# A Minibinder Series Against a SWIM-Type Domain Protein

The starting design was a helical minibinder of 69 residues, set against a SWIM-type domain-containing protein from Cyanophyceae. All structures described here were predicted, and every judgment of binding was computed from them rather than measured.

Target sequence: MEISLELASQHFSKYAIAELLHYLNRSKWEQKYNKHQLKVELWAVGIWVREAGIISYQDLACFIRETTLLKASGLRVEKRLPNLFLVQGVQKSKYAVVRQNNHFRCECMLYQCRDNRLRTELPQLFEALNRKIFCHHTVAAYLSSKNQ

Starting binder sequence: NDDDWDSEFAESIANAIERSGSPRRVRRYVVKFSGYSGLLKSLAKELKRRGLTKELALFKAVIAALKKQ

The predicted pose of the binder on its target:
Amino acid sequence: MEISLELASQHFSKYAIAELLHYLNRSKWEQKYNKHQLKVELWAVGIWVREAGIISYQDLACFIRETTLLKASGLRVEKRLPNLFLVQGVQKSKYAVVRQNNHFRCECMLYQCRDNRLRTELPQLFEALNRKIFCHHTVAAYLSSKNQ
Amino acid sequence: NDDDWDSEFAESIANAIERSGSPRRVRRYVVKFSGYSGLLKSLAKELKRRGLTKELALFKAVIAALKKQ
């Protein structure tokens, strides 16, 4: 299976897989094996992780939603206009999030990569995410719009 | 549909709570999201829908404890 480096680095890097295994209560295996290269294969029914087995796209989607939500909850958000949010980035950077027709869009690379490629390159994951494109910045803007 | 984000996040959190079997996760999520009433309402609804009565009782107890502060 062929996917972009951007999607691969987001979801299937050594560190992303280690966090996923911890989330699924498989962290003892991750700690013991982390001194060697993890191997991941994309299968129709889920991802195969060497010595950990098959992890469903539904479990992967739940992990992505939960970790994104937790990361978003720690971000400062400045509402500049009813449809424009400036969300805390790395160090002093800020990312613009725009709301149009009750949909949030972000200028960051993570959002743009998913918006451009997720549907075609990881369709089963996209379906497990209920066909939604998001990043921690769009989620932070959403949470801010509901709780300020 | 952005109006359903609270419901989807609540579903993912409820999945994590149910998978862990640990009341510690309930307390962690309620404390972490104490300022996000829409999300917390959706989580309570999802816990009730799943019949996770022990988890729902703990959810309510933590909410009550936070309101006393």

The binder's first helix made most of the contacts. Its Trp5 lay against target Phe134, Val139 and Tyr142, its Phe9 and Ile13 met target Leu69, and its Glu8 and Arg19 paired with target Lys132 and Asp59, respectively. The second helix covered target Glu66, Leu69, Leu70 and Ser73, and Tyr36 in the following loop reached target Leu143 and Asn147.

Each step made one mutation in the baseline, the best binder up to that point, and was judged against it.

## Step 1: Arg19Lys

Binder Arg19, in the first helix, hydrogen-bonded to target Tyr23, touched Leu24 and formed a salt bridge with Asp59. In the Arg19Lys variant, the predicted association with the target was stronger than in the starting design.

Lysine kept the Leu24 contact and the salt bridge but lost the hydrogen bond, and binder Leu39 left target Leu69. The contacts alone did not explain the gain. This variant became the baseline.

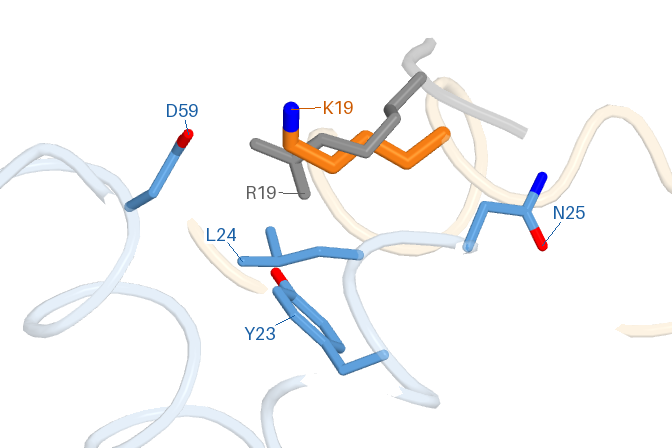
Arg19Lys near target Tyr23, Leu24 and Asp59, with the old side chain in gray, the new one in orange and target residues in blue. Dashes in these pictures mark polar contacts in a single prediction; the discussion ignores those that don't recur across predictions.

## Step 2: Asp6Pro

Binder Asp6, early in the first helix, hydrogen-bonded to target Tyr142. In the model, Asp6Pro appeared to leave the design far worse at binding.

No reliable placement emerged. Proline cannot replace that side-chain bond and, lacking a backbone amide hydrogen, may also have disturbed the helix. The baseline stood.

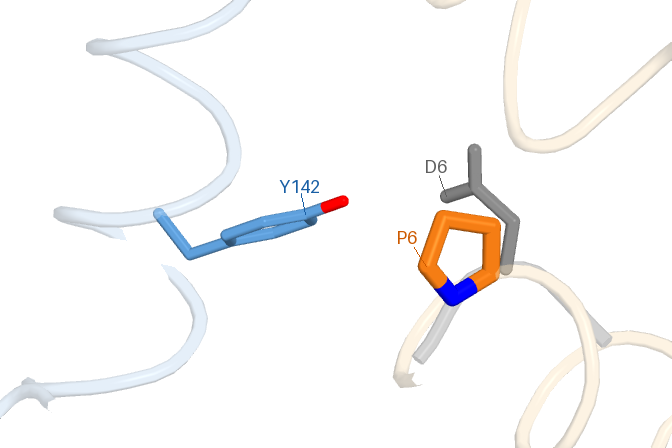
Asp6Pro beside target Tyr142.

## Step 3: Ser12Ala

Midway along the first helix, binder Ser12 lay against target Cys62 and Glu66 and hydrogen-bonded to Arg65. The Ser12Ala variant's predicted affinity rose far above the baseline.

Alanine nestled against the same residues, and its backbone bonded to target Tyr23. Binder Glu8 gained a salt bridge with target Arg65, and binder Asn15 a hydrogen bond to target Asp59. A small, helix-favoring side chain probably seated this segment better, and removing the hydroxyl may have freed Arg65 for its new partner. The mutation was carried forward.

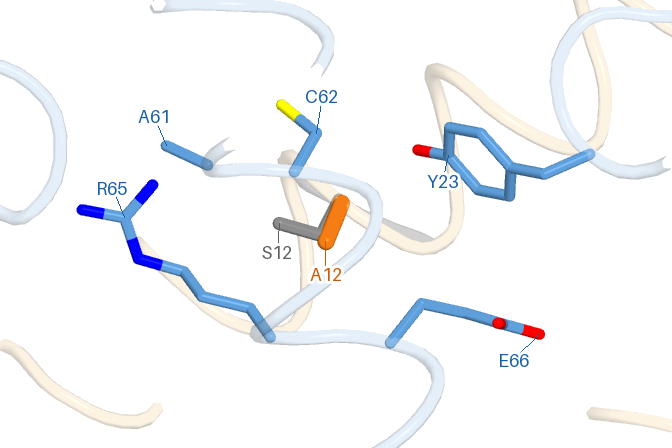
Ser12Ala among target Tyr23, Cys62, Arg65 and Glu66.

## Step 4: Lys19Arg

Binder Lys19 touched target Leu24, paired with Asp59 and bonded through its backbone to Asn25. With Lys19Arg, which restored the original residue, the complex was computed to be much looser than the baseline.

Arginine kept the polar links but lost Leu24, while binder Asn15 came away from target Tyr23, Asp59 and Cys62. The broader guanidinium group may have fitted this corner less well. Lysine stayed.

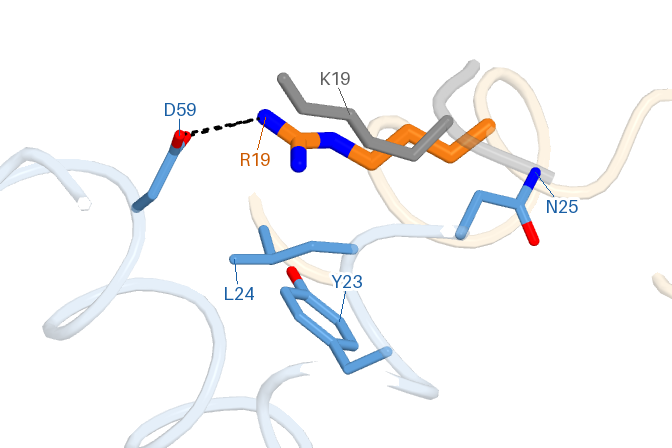
Lys19Arg with target Tyr23, Leu24, Asn25 and Asp59.

## Step 5: Ala12Trp

Binder Ala12 sat against target Cys62, Arg65 and Glu66, its backbone bonded to Tyr23. Under Ala12Trp, predicted affinity went down sharply.

The indole lay against target Arg65, Leu69 and Phe134, giving up Tyr23, Cys62 and Glu66. Binder Glu8 lost its salt bridge to target Arg65, and binder Trp5 lost target Val139. Despite some new contacts nearby, the ring was probably too large for the site. Alanine was retained.

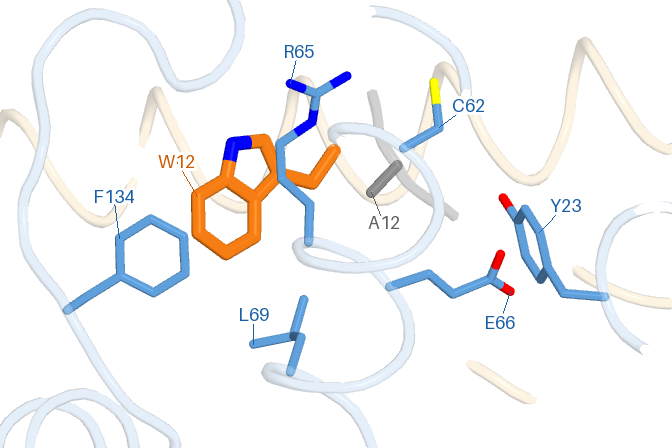
Ala12Trp amid target Cys62, Arg65, Glu66, Leu69 and Phe134.

## Step 6: Phe9Ile

Binder Phe9, in the first helix, rested on target Arg65, Leu69 and Val139. On evaluation, the Phe9Ile variant was predicted to bind far more weakly than the baseline.

The binder shifted, with isoleucine meeting target Leu69, Tyr142 and Leu143. Binder Glu8 lost its pairing with target Arg65, and binder Ala12 lost target Tyr23 and Cys62. The flat ring seemed to hold the helix in register as a shorter, branched group could not. The mutation was dropped.

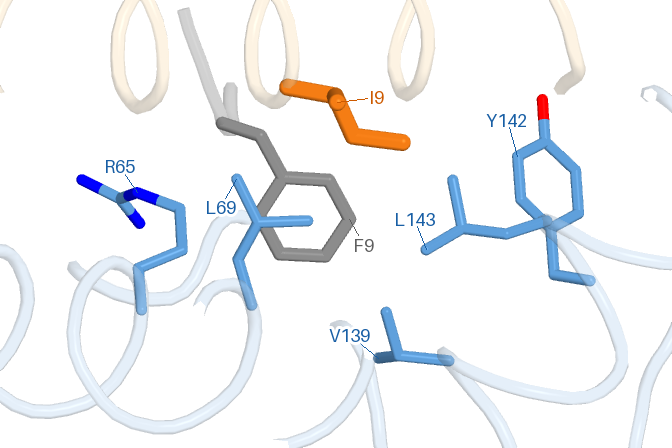
Phe9Ile with target Arg65, Leu69, Val139, Tyr142 and Leu143.

## Step 7: Ala12Phe

The methyl group of binder Ala12 faced target Cys62, Arg65 and Glu66. In the Ala12Phe variant, the modelled association was far weaker than in the baseline.

The binder could not be positioned with confidence. As with tryptophan, crowding was the likely cause, and the baseline was unchanged.

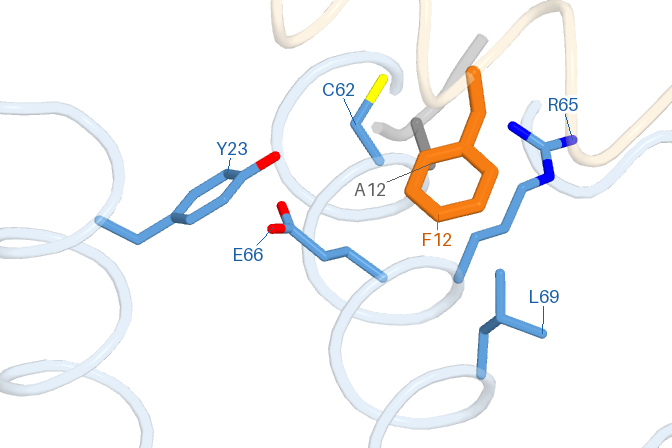
Ala12Phe near target Tyr23, Cys62, Arg65, Glu66 and Leu69.

## Step 8: Arg25Leu

Binder Arg25, in the second helix, only grazed target His22 in the baseline. In the model, Arg25Leu appeared to make the design a poorer binder.

Leucine found no lasting partner. The second helix gained contacts with target Leu70 and Ser73, but binder Ala12 and Ala16 lost target Tyr23, and binder Asn15 lost its bond to target Asp59. Arginine may have helped indirectly through attraction to target Glu66, its partner in the starting design. It was kept.

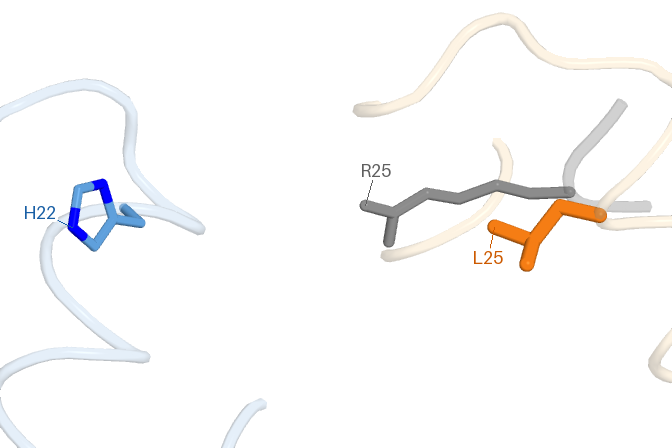
Arg25Leu beside target His22.

## Step 9: Lys19Asn

Binder Lys19 contacted target Leu24 and Asn25 and formed a salt bridge with Asp59. The Lys19Asn variant's expected affinity stayed about level with the baseline.

Asparagine kept Leu24 and bonded to the backbone of target Tyr23, while both the salt bridge and binder Asn15's bond to Asp59 disappeared. The new bond, with added contacts at target Leu70 and Ser73, may have compensated, so a charge here seemed dispensable. The baseline kept lysine.

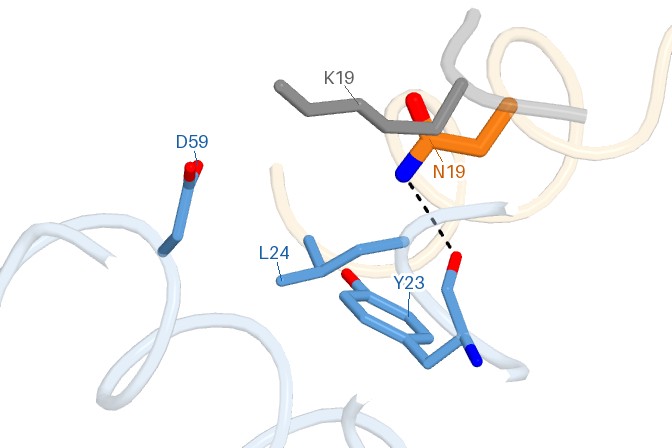
Lys19Asn with target Tyr23, Leu24 and Asp59.

## Step 10: Asn15Glu

In the first helix, binder Asn15 hydrogen-bonded to target Tyr23 and Asp59 and touched Cys62. Asn15Glu gave a complex predicted to be looser than the baseline.

Glutamate still touched Cys62, but lost the hydrogen bonds and brought a negative charge close to Asp59. Exchanging a hydrogen-bond donor for a repelling group probably accounted for the decline. The mutation was set aside.

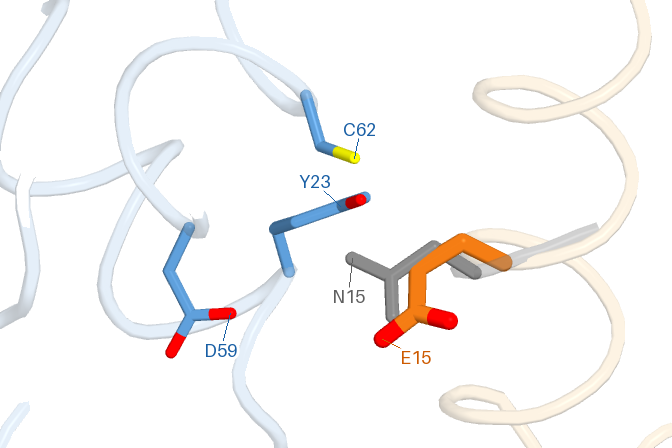
Asn15Glu facing target Tyr23, Asp59 and Cys62.

## Step 11: Arg25Thr

Binder Arg25 had only its glancing contact with target His22. Under Arg25Thr, computed affinity fell steeply.

Threonine made no persistent contact. Binder Ala12 and Asn15 lost their bonds to target Tyr23, and Ala12 also left target Cys62. Like leucine, threonine removed a positive charge, and its lower helix propensity may explain the larger penalty. The baseline stood.

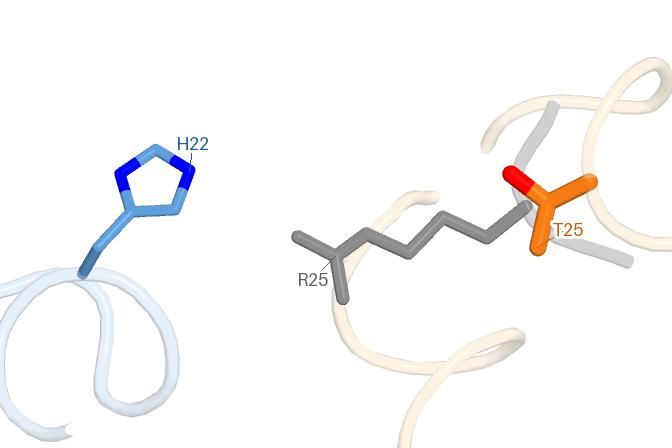
Arg25Thr near target His22.

## Step 12: Phe9Val

The ring of binder Phe9 spanned target Arg65, Leu69 and Val139. When evaluated, the Phe9Val variant was expected to bind much more weakly than the baseline.

No dependable bound arrangement was found. Together with the isoleucine result, this suggested that hydrophobicity was insufficient without the ring's reach and shape. Phenylalanine remained.

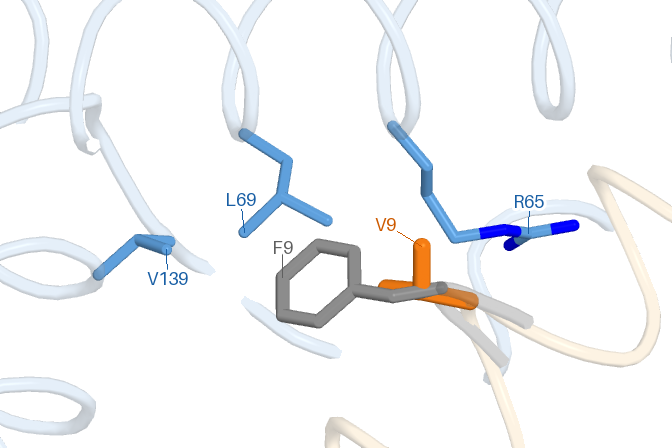
Phe9Val with target Arg65, Leu69 and Val139.

## Step 13: Tyr29Thr

Binder Tyr29, in the second helix, leaned on target Glu66 and hydrogen-bonded to it. In the Tyr29Thr variant, the predicted hold on the target was far weaker than in the baseline.

Threonine had no stable contact and was probably too short to cross the gap. Binder Arg25 paired with target Glu66, but the first helix lost hydrogen bonds to target Tyr23 and Asp59. Tyrosine was retained.

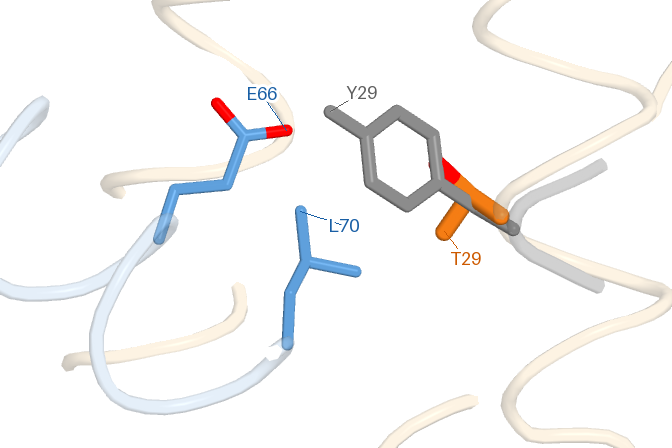
Tyr29Thr opposite target Glu66 and Leu70.

## Step 14: Ile13Leu

Binder Ile13, in the first helix, touched target Leu69. In the model, Ile13Leu appeared to leave the design better at binding.

Leucine kept that contact and also reached target Glu66. Moving the branch point one carbon away from the backbone probably improved the fit and suited the helix. This variant became the baseline.

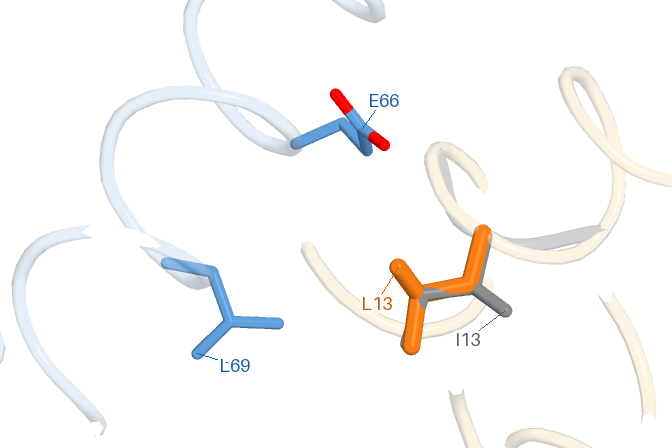
Ile13Leu against target Glu66 and Leu69.

## Step 15: Phe33Leu

Binder Phe33, in the second helix, covered target Leu69, Leu70 and Ser73. The Phe33Leu variant's predicted affinity remained roughly level with the baseline.

Leucine touched only Leu69, while binder Asp6 settled against target Tyr142. A sizeable nonpolar group on Leu69 seemed sufficient here. With no clear gain, phenylalanine stayed.

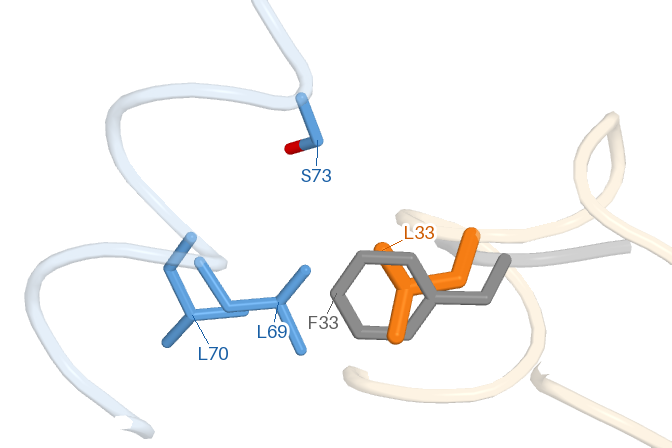
Phe33Leu with target Leu69, Leu70 and Ser73.

## Step 16: Leu39Gln

From the third helix, binder Leu39 again reached target Leu69 in this baseline. The Leu39Gln complex was modelled as much looser than the baseline.

Glutamine still met Leu69, but binder Ala12 lost target Glu66 and binder Asn15 its bond to target Asp59. Placing an amide in nonpolar surroundings probably cost more than was recovered elsewhere, including a new salt bridge from binder Asp6 to target Lys146. The mutation was not kept.

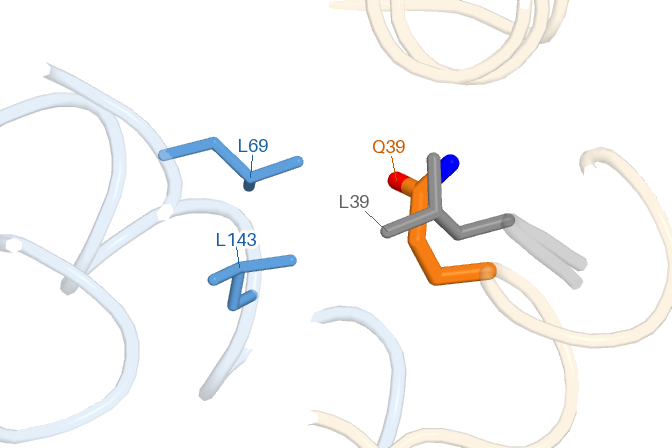
Leu39Gln near target Leu69 and Leu143.

## Step 17: Ala12Tyr

Binder Ala12 now rested on target Cys62 and Glu66, its backbone still bonded to Tyr23. Under Ala12Tyr, expected affinity dropped greatly.

The position of the binder was left uncertain. The phenol presumably lacked room, like the other rings tried here, and alanine remained.

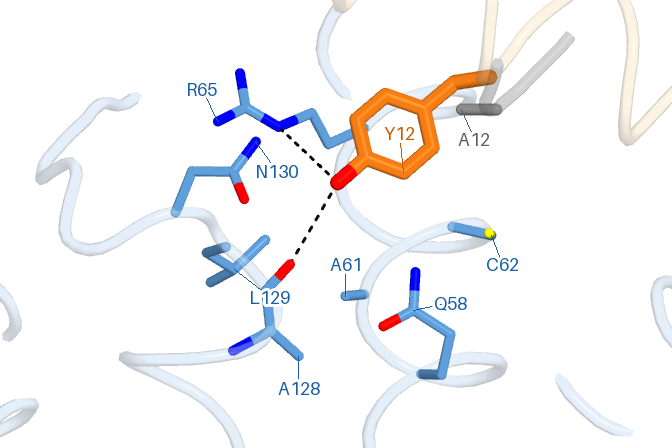
Ala12Tyr with target Gln58, Ala61, Cys62, Arg65 and Asn130.

## Step 18: Phe33Val

Binder Phe33 lay across target Leu69, Leu70 and Ser73. Once evaluated, the Phe33Val variant was predicted to bind more weakly than the baseline.

Valine, like leucine, touched only Leu69, but binder Ala12 and Asn15 also lost their respective bonds to target Tyr23 and Asp59. Being shorter and less suited to a helix, valine may have supported the interface less well than leucine. The baseline was retained.

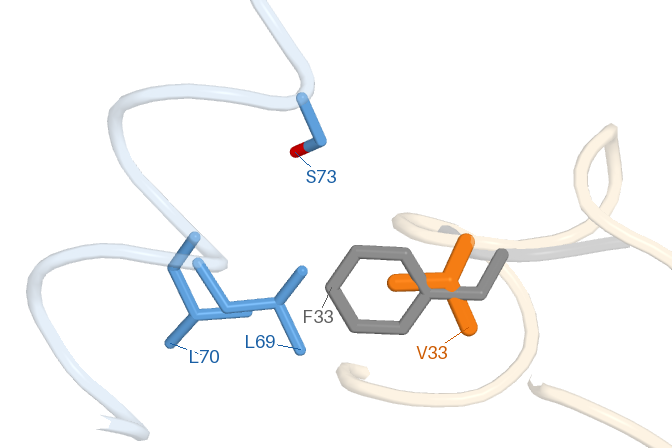
Phe33Val beside target Leu69, Leu70 and Ser73.

## The design with Ser12Ala, Ile13Leu and Arg19Lys

The best design was the baseline established in step 14. Its three mutations all lay in the first helix, and its predicted binding was far better than that of the start, with a confidently modelled interface.

Final binder sequence: NDDDWDSEFAEALANAIEKSGSPRRVRRYVVKFSGYSGLLKSLAKELKRRGLTKELALFKAVIAALKKQ

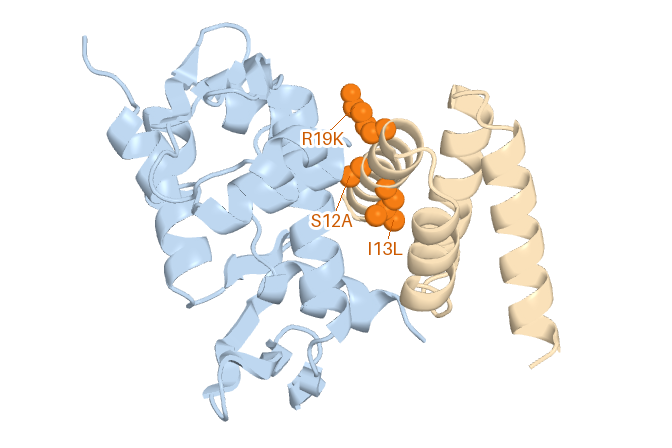
The final complex, with the target in pale blue, the binder in pale orange and the side chains that differ from the start as orange spheres.

## What the target wanted from a binder

The predictions favored a closely seated first helix, with a small alanine at binder position 12 against target Cys62 and Glu66. Around target Leu69 they favored a nonpolar cluster on the binder: phenylalanine at 9, leucine at 13 and 39, and phenylalanine or leucine at 33.

Polar residues framed this core. The preferred binder offered Asp6 to target Tyr142, Asn15 to target Tyr23 and Asp59, and Tyr29 to target Glu66. Lysine or asparagine served at binder position 19, and Arg25 mattered despite little direct contact. Binder Trp5, Glu8, Ala16, Lys32 and Tyr36 also lay in the interface, but were never varied.

The predictions disfavored aromatic bulk at binder position 12, proline at 6, an acid at 15, arginine at 19 and a polar amide at 39. They also went against the β-branched replacements tried at 9, 25, 29 and 33, each shorter than the residue it replaced.